Mutating a minibinder against a Piscirickettsiaceae BPL/LPL domain

The surface this binder covered was an exposed beta-strand edge, flanked by helices and loops, on a BPL/LPL catalytic domain-containing protein from Piscirickettsiaceae. Nothing here was measured: the structures were predicted, and every binding outcome was inferred from them.

Target sequence: MAFTSRYYQVVELAEVDSTSRYLKTELSNGRLSGPLFCFAHHQTAGYGQRGRQWTQSTGSLTFSMALPFDGDIGTVPFISAQIALLIRQAMAETSDNTMLTVKWPNDVFLNAKKVAGCLIEMVTSPGSNPGNYLVIGIGVNLSPVAGNGFESEFVADLDQNGFLQRLSERLYHLFVSDERPVFNSIDWQKHDFFMPGQEVIVYHNESSKKGRYVGLDEMAQAIVDIEGRMEYYHSGAVSIRPL

Starting binder, 77 residues: LAVSVSLEIVEDDGDGDVTVRIRFGDDELTLTVPADSTAYVSQPSEDDGWHLVLDVERITDDGASVVTITLLALYRD

Here is the predicted structure of the unmutated complex.
């Protein structure tokens, strides 16, 4: 795939342990400066801990973007949810898949199976180009999971170049605007994996509670009605699953 | 978002420690991150009800230091 961009310097690697780690290292050492787009054809088992921390098959699309960021980092936690919305939109526009949803906090699902996720990290670049950079790692599953579970875990017929073009451009404009990025909770509700009022199980460490899912607030906190009390959860506090 | 959050690397003396300053609202937090370590921070603001949750990871490789900050949550009770 010959991906090029007018917004990002493109780095293509044959092999790497992590595209996000590559960008963080190059930025931290001052060898590259953004905006950067990095993808790799293969992740090797020799570059991460045990080399299989990414139980990804040959049918995975893994890439990272880096953007200079001098804004208020307080927006970053709910921006992960907004990025999931952008991934869903770009994927829906470049494939024939009709049941793409977003699952709190930052996952994209197809037919009850995770097909994409994202992670935002921040590094500081010292030296001649000092400043903060956001590094956005994105993984997309393109092939079925092992066994005879070919039920919808793959994103068949994804126009990968079209997907990358749309997503990378929208992410560039999300962070380069003079306006602070915002989370669109209304758009989340339209594409939510959970229906309002759906019975769910909230997992926190070794305990769980039943509740009724309400939605997300403007800060992308999950709202669950547990025994008549509205409980608000930030990402990383709990896992929410259908009952 | 009603509260501003900023992060700064304030000291890197080359001995393997890095000092990070975090400001949010009227509060300030300073932490020291040793080489090849991870710090988890969960800090409520005393003045405005905001709660900041983040990880700071530091990896040293071939004479270079990569400090990674993952902002996990910023929320109001």
């Amino acid at each position: 795939m010959a991906f090029t961009s007018r917004y990002y310097q493109v780095v293509e690697l044959a092999e790497v342990d992590s595209t996000s780690r590559y960008l963080k290292t190059e930025l931290s050492n001052g060898r590259l400066s953004g905006p950067l787009f990095c993808f790799a054809h293969h992740q090797t088992a020799g570059y991460g801990q045990r080399g299989r921390q990414w139980t990804q098959s040959t049918g995975s699309l893994t890439f990272s973007m880096a953007l200079p960021f001098d804004g208020d980092i307080g927006t970053v936690p709910f921006i992960s949810a907004q990025i999931a919305l952008l991934i869903r939109q770009a994927m829906a526009e470049t494939s024939d898949n009709t049941m793409l949803t977003v699952k709190w906090p930052n996952d994209v699902f197809l037919n009850a199976k995770k097909v994409a996720g994202c992670l935002i990290e921040m590094v500081t670049s010292p030296g001649s180009n000092p400043g903060n950079y956001l590094v956005i790692g994105i993984g997309v599953n393109l092939s079925p999971v092992a066994g005879n579970g070919f039920e919808s875990e793959f994103v068949a017929d994804l126009d990968q170049n079209g997907f990358l073009q749309r997503l990378s451009e929208r992410l560039y404009h999300l962070f380069v605007s003079d306006e602070r990025p915002v989370f669109n909770s209304i758009d989340w509700q339209k594409h939510d994996f959970f229906m309002p009022g759906q019975e769910v199980i909230v997992y926190h460490n070794e305990s769980s509670k039943k509740g009724r899912y309400v939605g997300l607030d403007e800060m992308a906190q999950a709202i669950v009605d547990i025994e008549g009390r509205m409980e608000y959860y930030h990402s990383g506090a709990v896992s929410i699953r259908p009952l | 978002l009603a509260v501003s959050v900023s992060l700064e690397i304030v000291e890197d003396d080359g001995d393997g420690d890095v000092t990070v300053r975090i400001r949010f609202g009227d509060d300030e937090l300073t932490l020291t991150v040793p080489a090849d370590s991870t710090a988890y921070v969960s800090q409520p603001s005393e003045d405005d009800g905001w709660h900041l949750v983040l990880d700071v990871e530091r990896i040293t490789d071939d004479g270079a230091s990569v400090v990674t900050i993952t902002l996990l949550a910023l929320y109001r009770d």

In the starting model, binder strand 6 lay along that edge, with I69 hydrogen bonded backbone to backbone with target M122. The same strand reached target K24, T25 and S28 at one end and G74, P77 and H234 at the other. Binder strand 1 met target D72, I73, M122 and T124. All mutations below were in the binder, and each variant was compared with the best design so far.

The first variant was S4N/V53Q. S4, in a loop, grazed target D72, while V53 on strand 5 had no consistent target contact. The pair was predicted to impair binding and gave no reliable pose. Glutamine may have suited the strand less than valine, but the contacts offered little explanation.

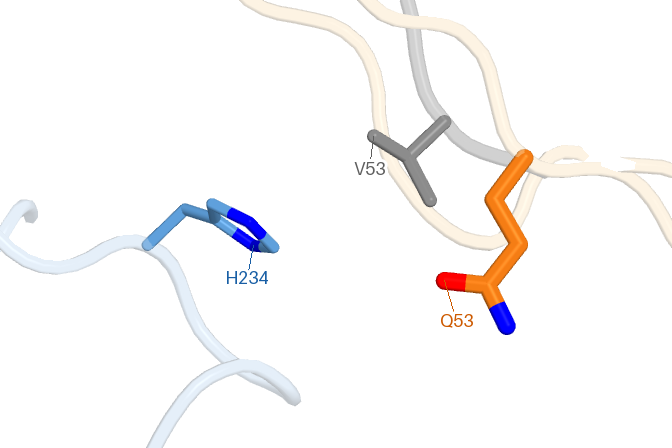
V53Q near target H234, overlaid on the earlier pose, with the old side chain gray, the new one orange and target residues blue. Only one of the repeated predictions is pictured each time, with dashes for its possible hydrogen bonds; the text counts only contacts that most of the models share.

L7V/V66F changed strands 1 and 6. L7 had rested on target M122, and V66 on target K24, T25 and S28. This was predicted to improve binding greatly, and both mutations were carried forward. V7 had no lasting contact, whereas F66 lay against target K24, S28 and V123. Binder A64 also picked up target T25, and binder V67 gained packing and a backbone hydrogen bond with target T124. The ring plausibly filled the space between helix and strand and helped extend the strand pairing, although neither mutation was tested alone.

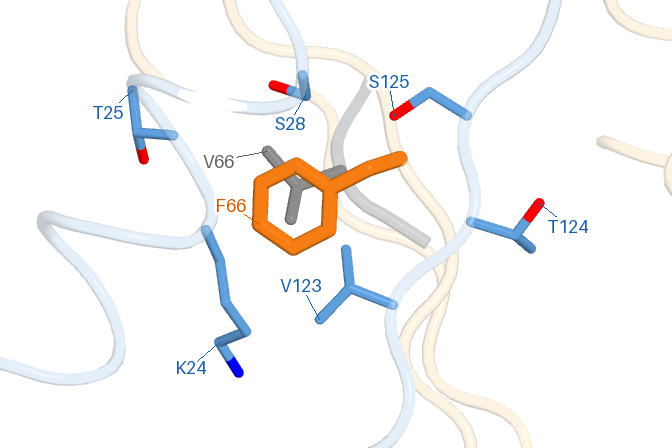
V66F among target K24, T25, S28, V123, T124 and S125.

In I9V/A73S, the strand 1 isoleucine had touched target T124 and P126, and the strand 6 alanine had touched target H234. Predicted binding was severely impaired, and the binder could not be placed with confidence. Trimming one nonpolar contact while making another more polar may have loosened both ends of the interface.

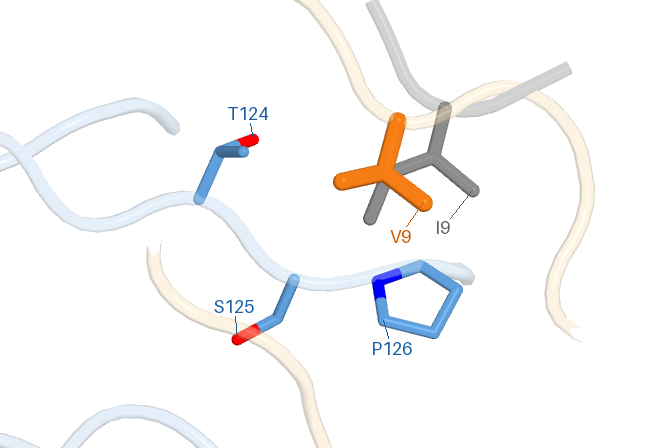
I9V beside target T124, S125 and P126, superimposed on the earlier pose.

Next came D12E/W50A. D12 on strand 1 had sat against target P126, and W50 on strand 5 against target M219. The mutations were predicted to impair binding strongly, leaving no dependable pose. Methionine packs well on aromatic rings, so losing the indole was a reasonable suspect, but the longer acid could also have contributed.

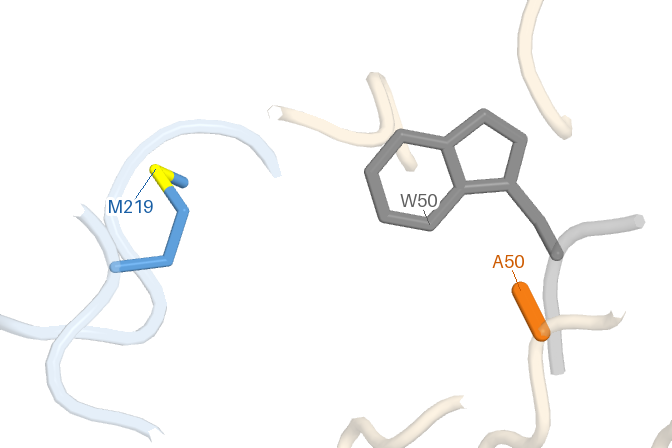
W50A next to target M219.

V5Q/Y40D altered strands 1 and 4. V5 had hydrogen bonded through its backbone to target D72 and I73 and nestled against I73 and G74, while Y40 only brushed target R50. The prediction was a large impairment of binding, with no trustworthy placement. A compact, branched valine probably supported those backbone bonds better than a flexible, polar glutamine, though the effect of Y40D could not be separated.

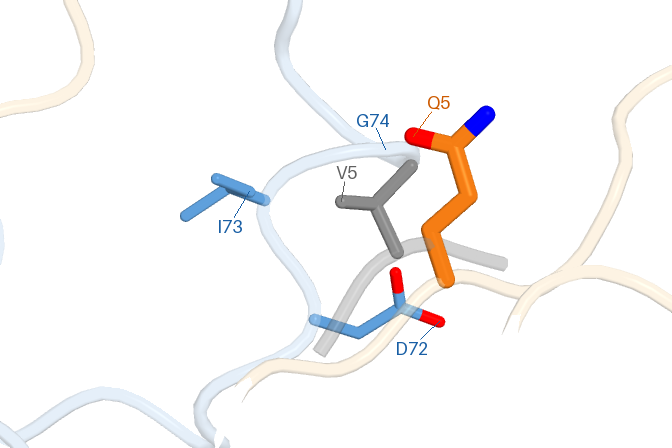
V5Q with target D72, I73 and G74, laid over the earlier pose.

Both mutations in V67T/A73P fell on strand 6, where V67 had paired with and leaned on target T124, and A73 had met target H234. Together they were predicted to impair binding heavily. No clear pose emerged. Proline lacks an amide hydrogen and may have distorted the strand, while threonine kept valine's shape but put a hydroxyl into a packing contact.

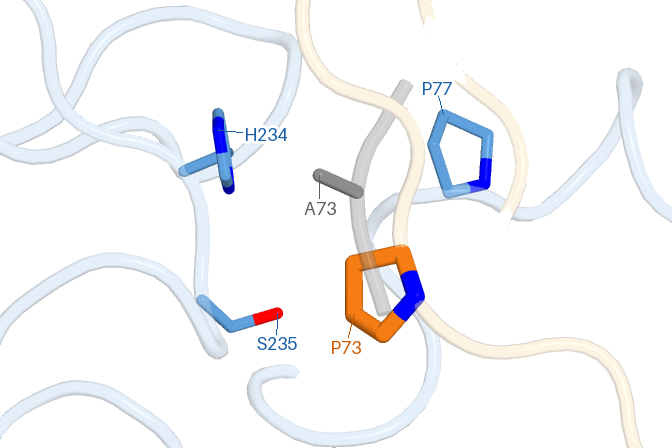
A73P near target P77, H234 and S235, placed on the earlier pose.

S6T/V18A replaced a strand 1 serine that skimmed target G71 and a strand 2 valine with no regular target partner. This variant was predicted to improve binding and became the best design so far. T6 packed against target D72, A18 remained without a steady contact, and binder F66 added target S125. Threonine favors strands and may have steadied this segment, although an indirect effect of V18A was also possible.

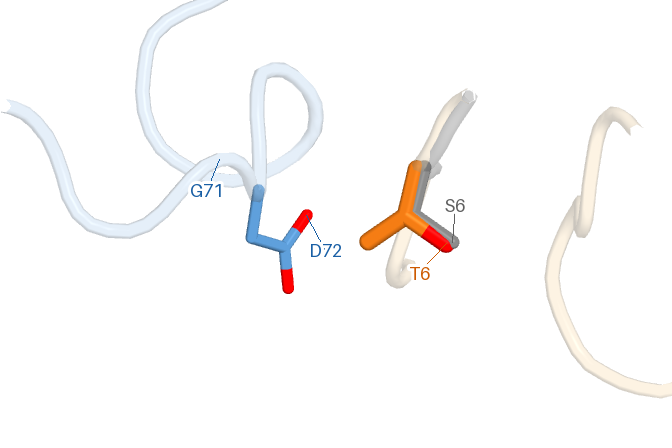
S6T alongside target G71 and D72.

D61R/L72S followed. D61, in a loop, had formed a salt bridge with target R21. L72 on strand 6 had lain against target Q49 and R50, with its backbone hydrogen bonded to target S235 and G236. Binding was predicted to be greatly impaired, and the pose became uncertain. Likely causes were repulsion between the arginines, the loss of leucine's packing surface, or both.

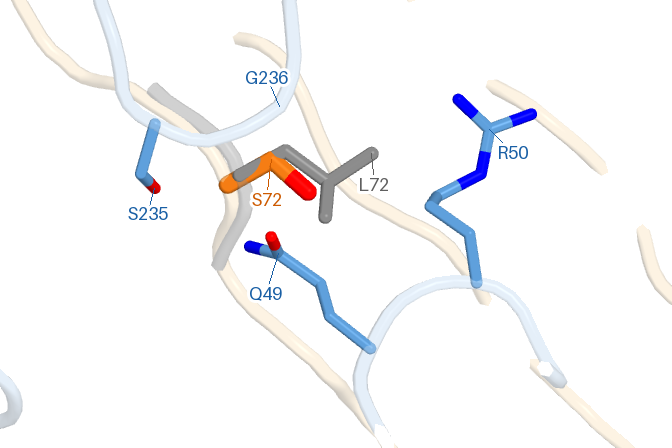
L72S with target Q49, R50, S235 and G236, overlaid on the earlier pose.

In S4E/I69V, the loop serine had by then been hydrogen bonded to target D72, and I69 had both paired with and packed against target M122. The combination was predicted to impair binding sharply and yielded no convincing pose. Glutamate may have been repelled by target D72, and valine, though still capable of backbone pairing, offered the methionine less surface.

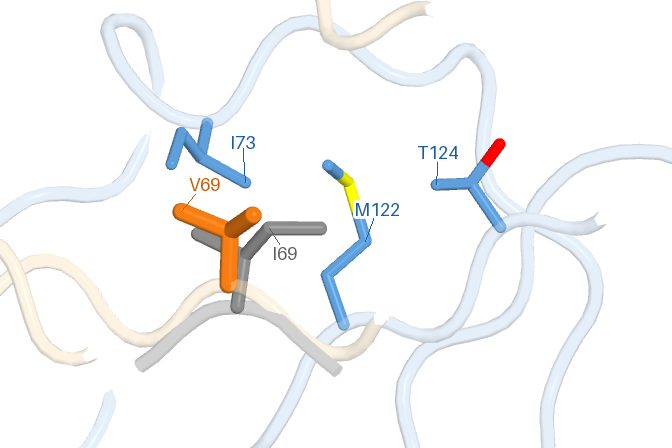
I69V near target I73, M122 and T124, superimposed on the earlier pose.

D12E/A73G revisited the residues resting on target P126 and H234, respectively. A large impairment of binding was predicted. E12 held no steady contact, and G73 exchanged packing on target H234 for a backbone hydrogen bond with target S235. Binder I9 also lost target T124, and binder F66 lost target S125. The new hydrogen bond apparently could not make up for the lost packing.

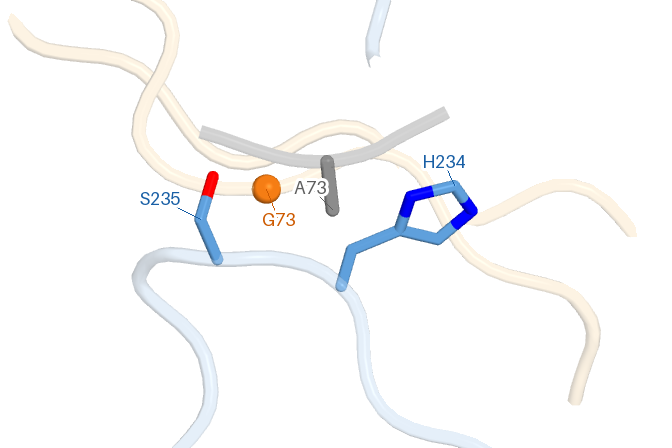
A73G beside target H234 and S235.

Y40R/F66P replaced two aromatics. Y40 had come to rest on target R50, and F66 had covered target K24, S28, V123 and S125. These mutations were predicted to impair binding severely. R40 had no stable partner and P66 kept only target S28, while binder D12 lost target P126 and binder L72 lost target Q49 and R50. Proline probably left the ring's space unfilled, and R40 may have been repelled by target R50.

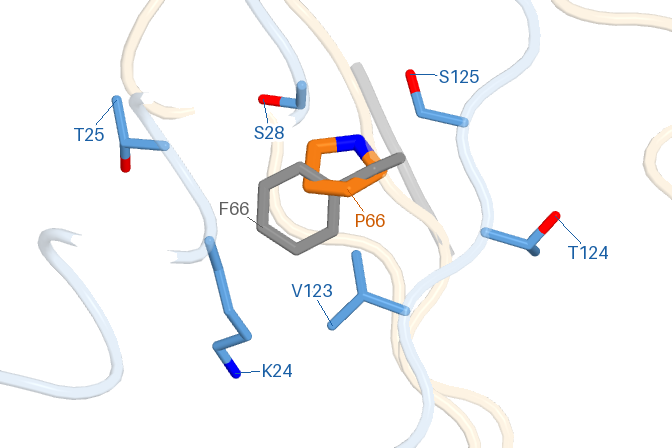
F66P among target K24, T25, S28, V123, T124 and S125.

With P44R/S65R, arginines replaced a strand 4 proline that had no persistent target contact and a loop serine that grazed target S28, S125 and P126. The pair was predicted to improve binding, and both were kept. R44 still had no steady partner, R65 grazed the same residues, and binder L72 lost its backbone bond to target G236. The contacts did not explain the gain, though removing a proline from a strand may have helped the fold.

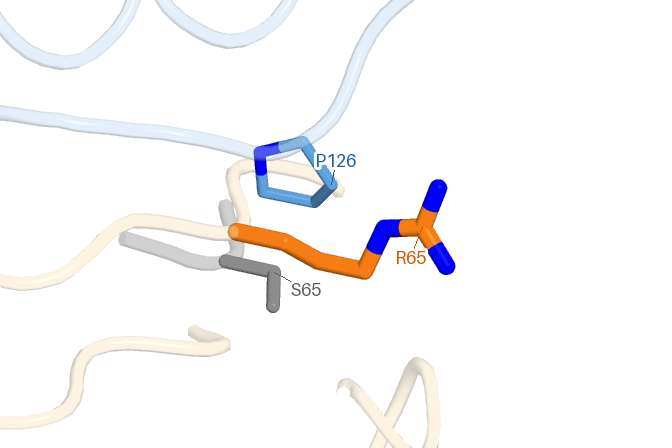
S65R next to target P126.

A2F/T68Y introduced two aromatics. A2, in the N-terminal loop, had lightly touched target M219, while T68 on strand 6 had hydrogen bonded to target K24 and packed against target E121. Modelled binding was strongly impaired, with no credible pose. Tyrosine may have been too bulky for the threonine's place in the paired strand, though F2 could have shared the blame.

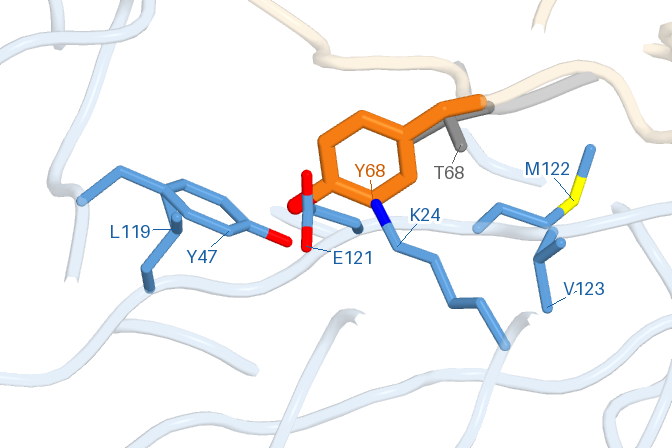
T68Y with target K24, Y47, L119, E121, M122 and V123, laid over the earlier pose.

L1M/A2P changed the first two residues, both of which had only skimmed target M219. Predicted binding was essentially unchanged, and the mutations were not kept. M1 brushed target R180, and P2 settled against target G74 and F78. This suggested that the terminus could shift to new partners without adding much.

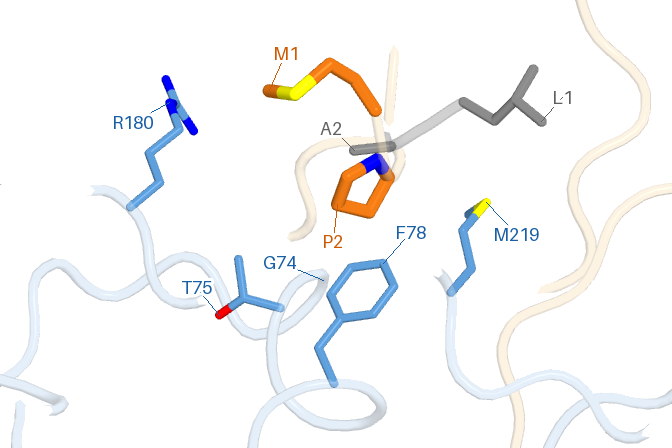
L1M and A2P with target G74, T75, F78, R180 and M219.

In V7M/R65E, the strand 1 valine had made glancing contact with target G71, I73 and M122, and the loop arginine with target S28, S125 and P126. The variant was predicted to impair binding greatly and could not be reliably positioned. Such light contacts explained little. A longer side chain at position 7 may have crowded the interface, consistent with the earlier gain when leucine was shortened, but the charge reversal could also have mattered.

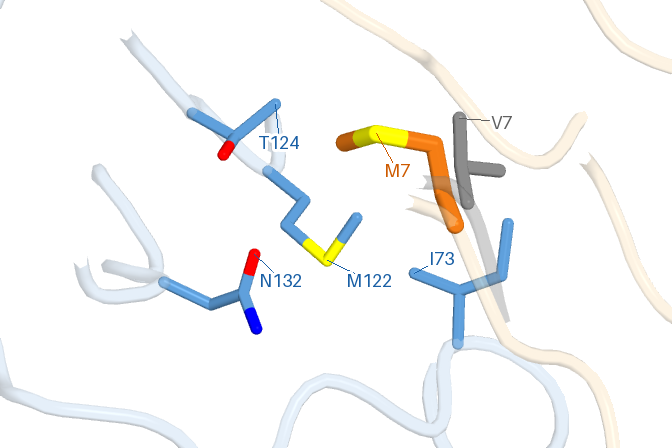
V7M near target I73, M122, T124 and N132, placed on the earlier pose.

The best design overall carried S6T/L7V/V18A/P44R/S65R/V66F. Together these were predicted to improve binding greatly over the start, and the interface was modelled with confidence.

Final binder: LAVSVTVEIVEDDGDGDATVRIRFGDDELTLTVPADSTAYVSQRSEDDGWHLVLDVERITDDGARFVTITLLALYRD

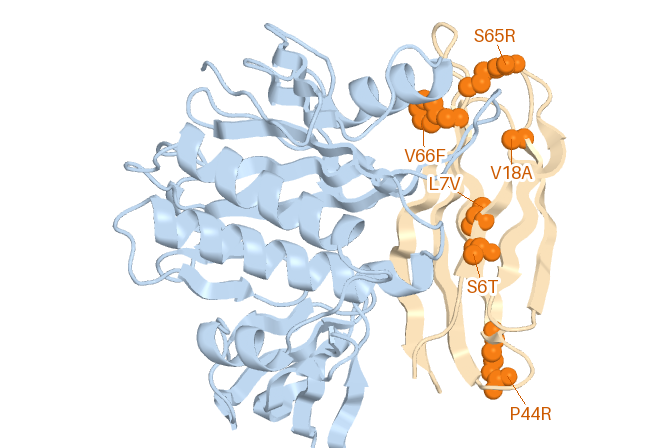
The whole final complex, with the target pale blue, the binder pale orange and side chains that differ from the start as orange spheres.

Overall, the predictions favored a binder whose strand 6 paired with the target edge, V67 with target T124 and I69 with target M122. Around that pairing they favored an aromatic at binder position 66, against target K24, S28 and V123, and a small hydrogen-bonding residue at 68, facing target K24. Farther along, the largely nonpolar binder residues L71, L72, A73, L74 and Y75 covered target P77, R50, H234 and G74. On strand 1, the preferred design had beta-branched residues at 5, 6, 7 and 9, with V5 held against target D72 and I73. Binder S4 bonded to target D72, while binder D12 and W50 rested on target P126 and M219.

The predictions disfavored variants with proline or glycine in strand 6, smaller or more polar residues at the main packing sites, extra bulk at 7 or 68, or like charges facing target R21, R50 or D72. Because mutations always came in pairs, each of these single-position preferences remained an inference.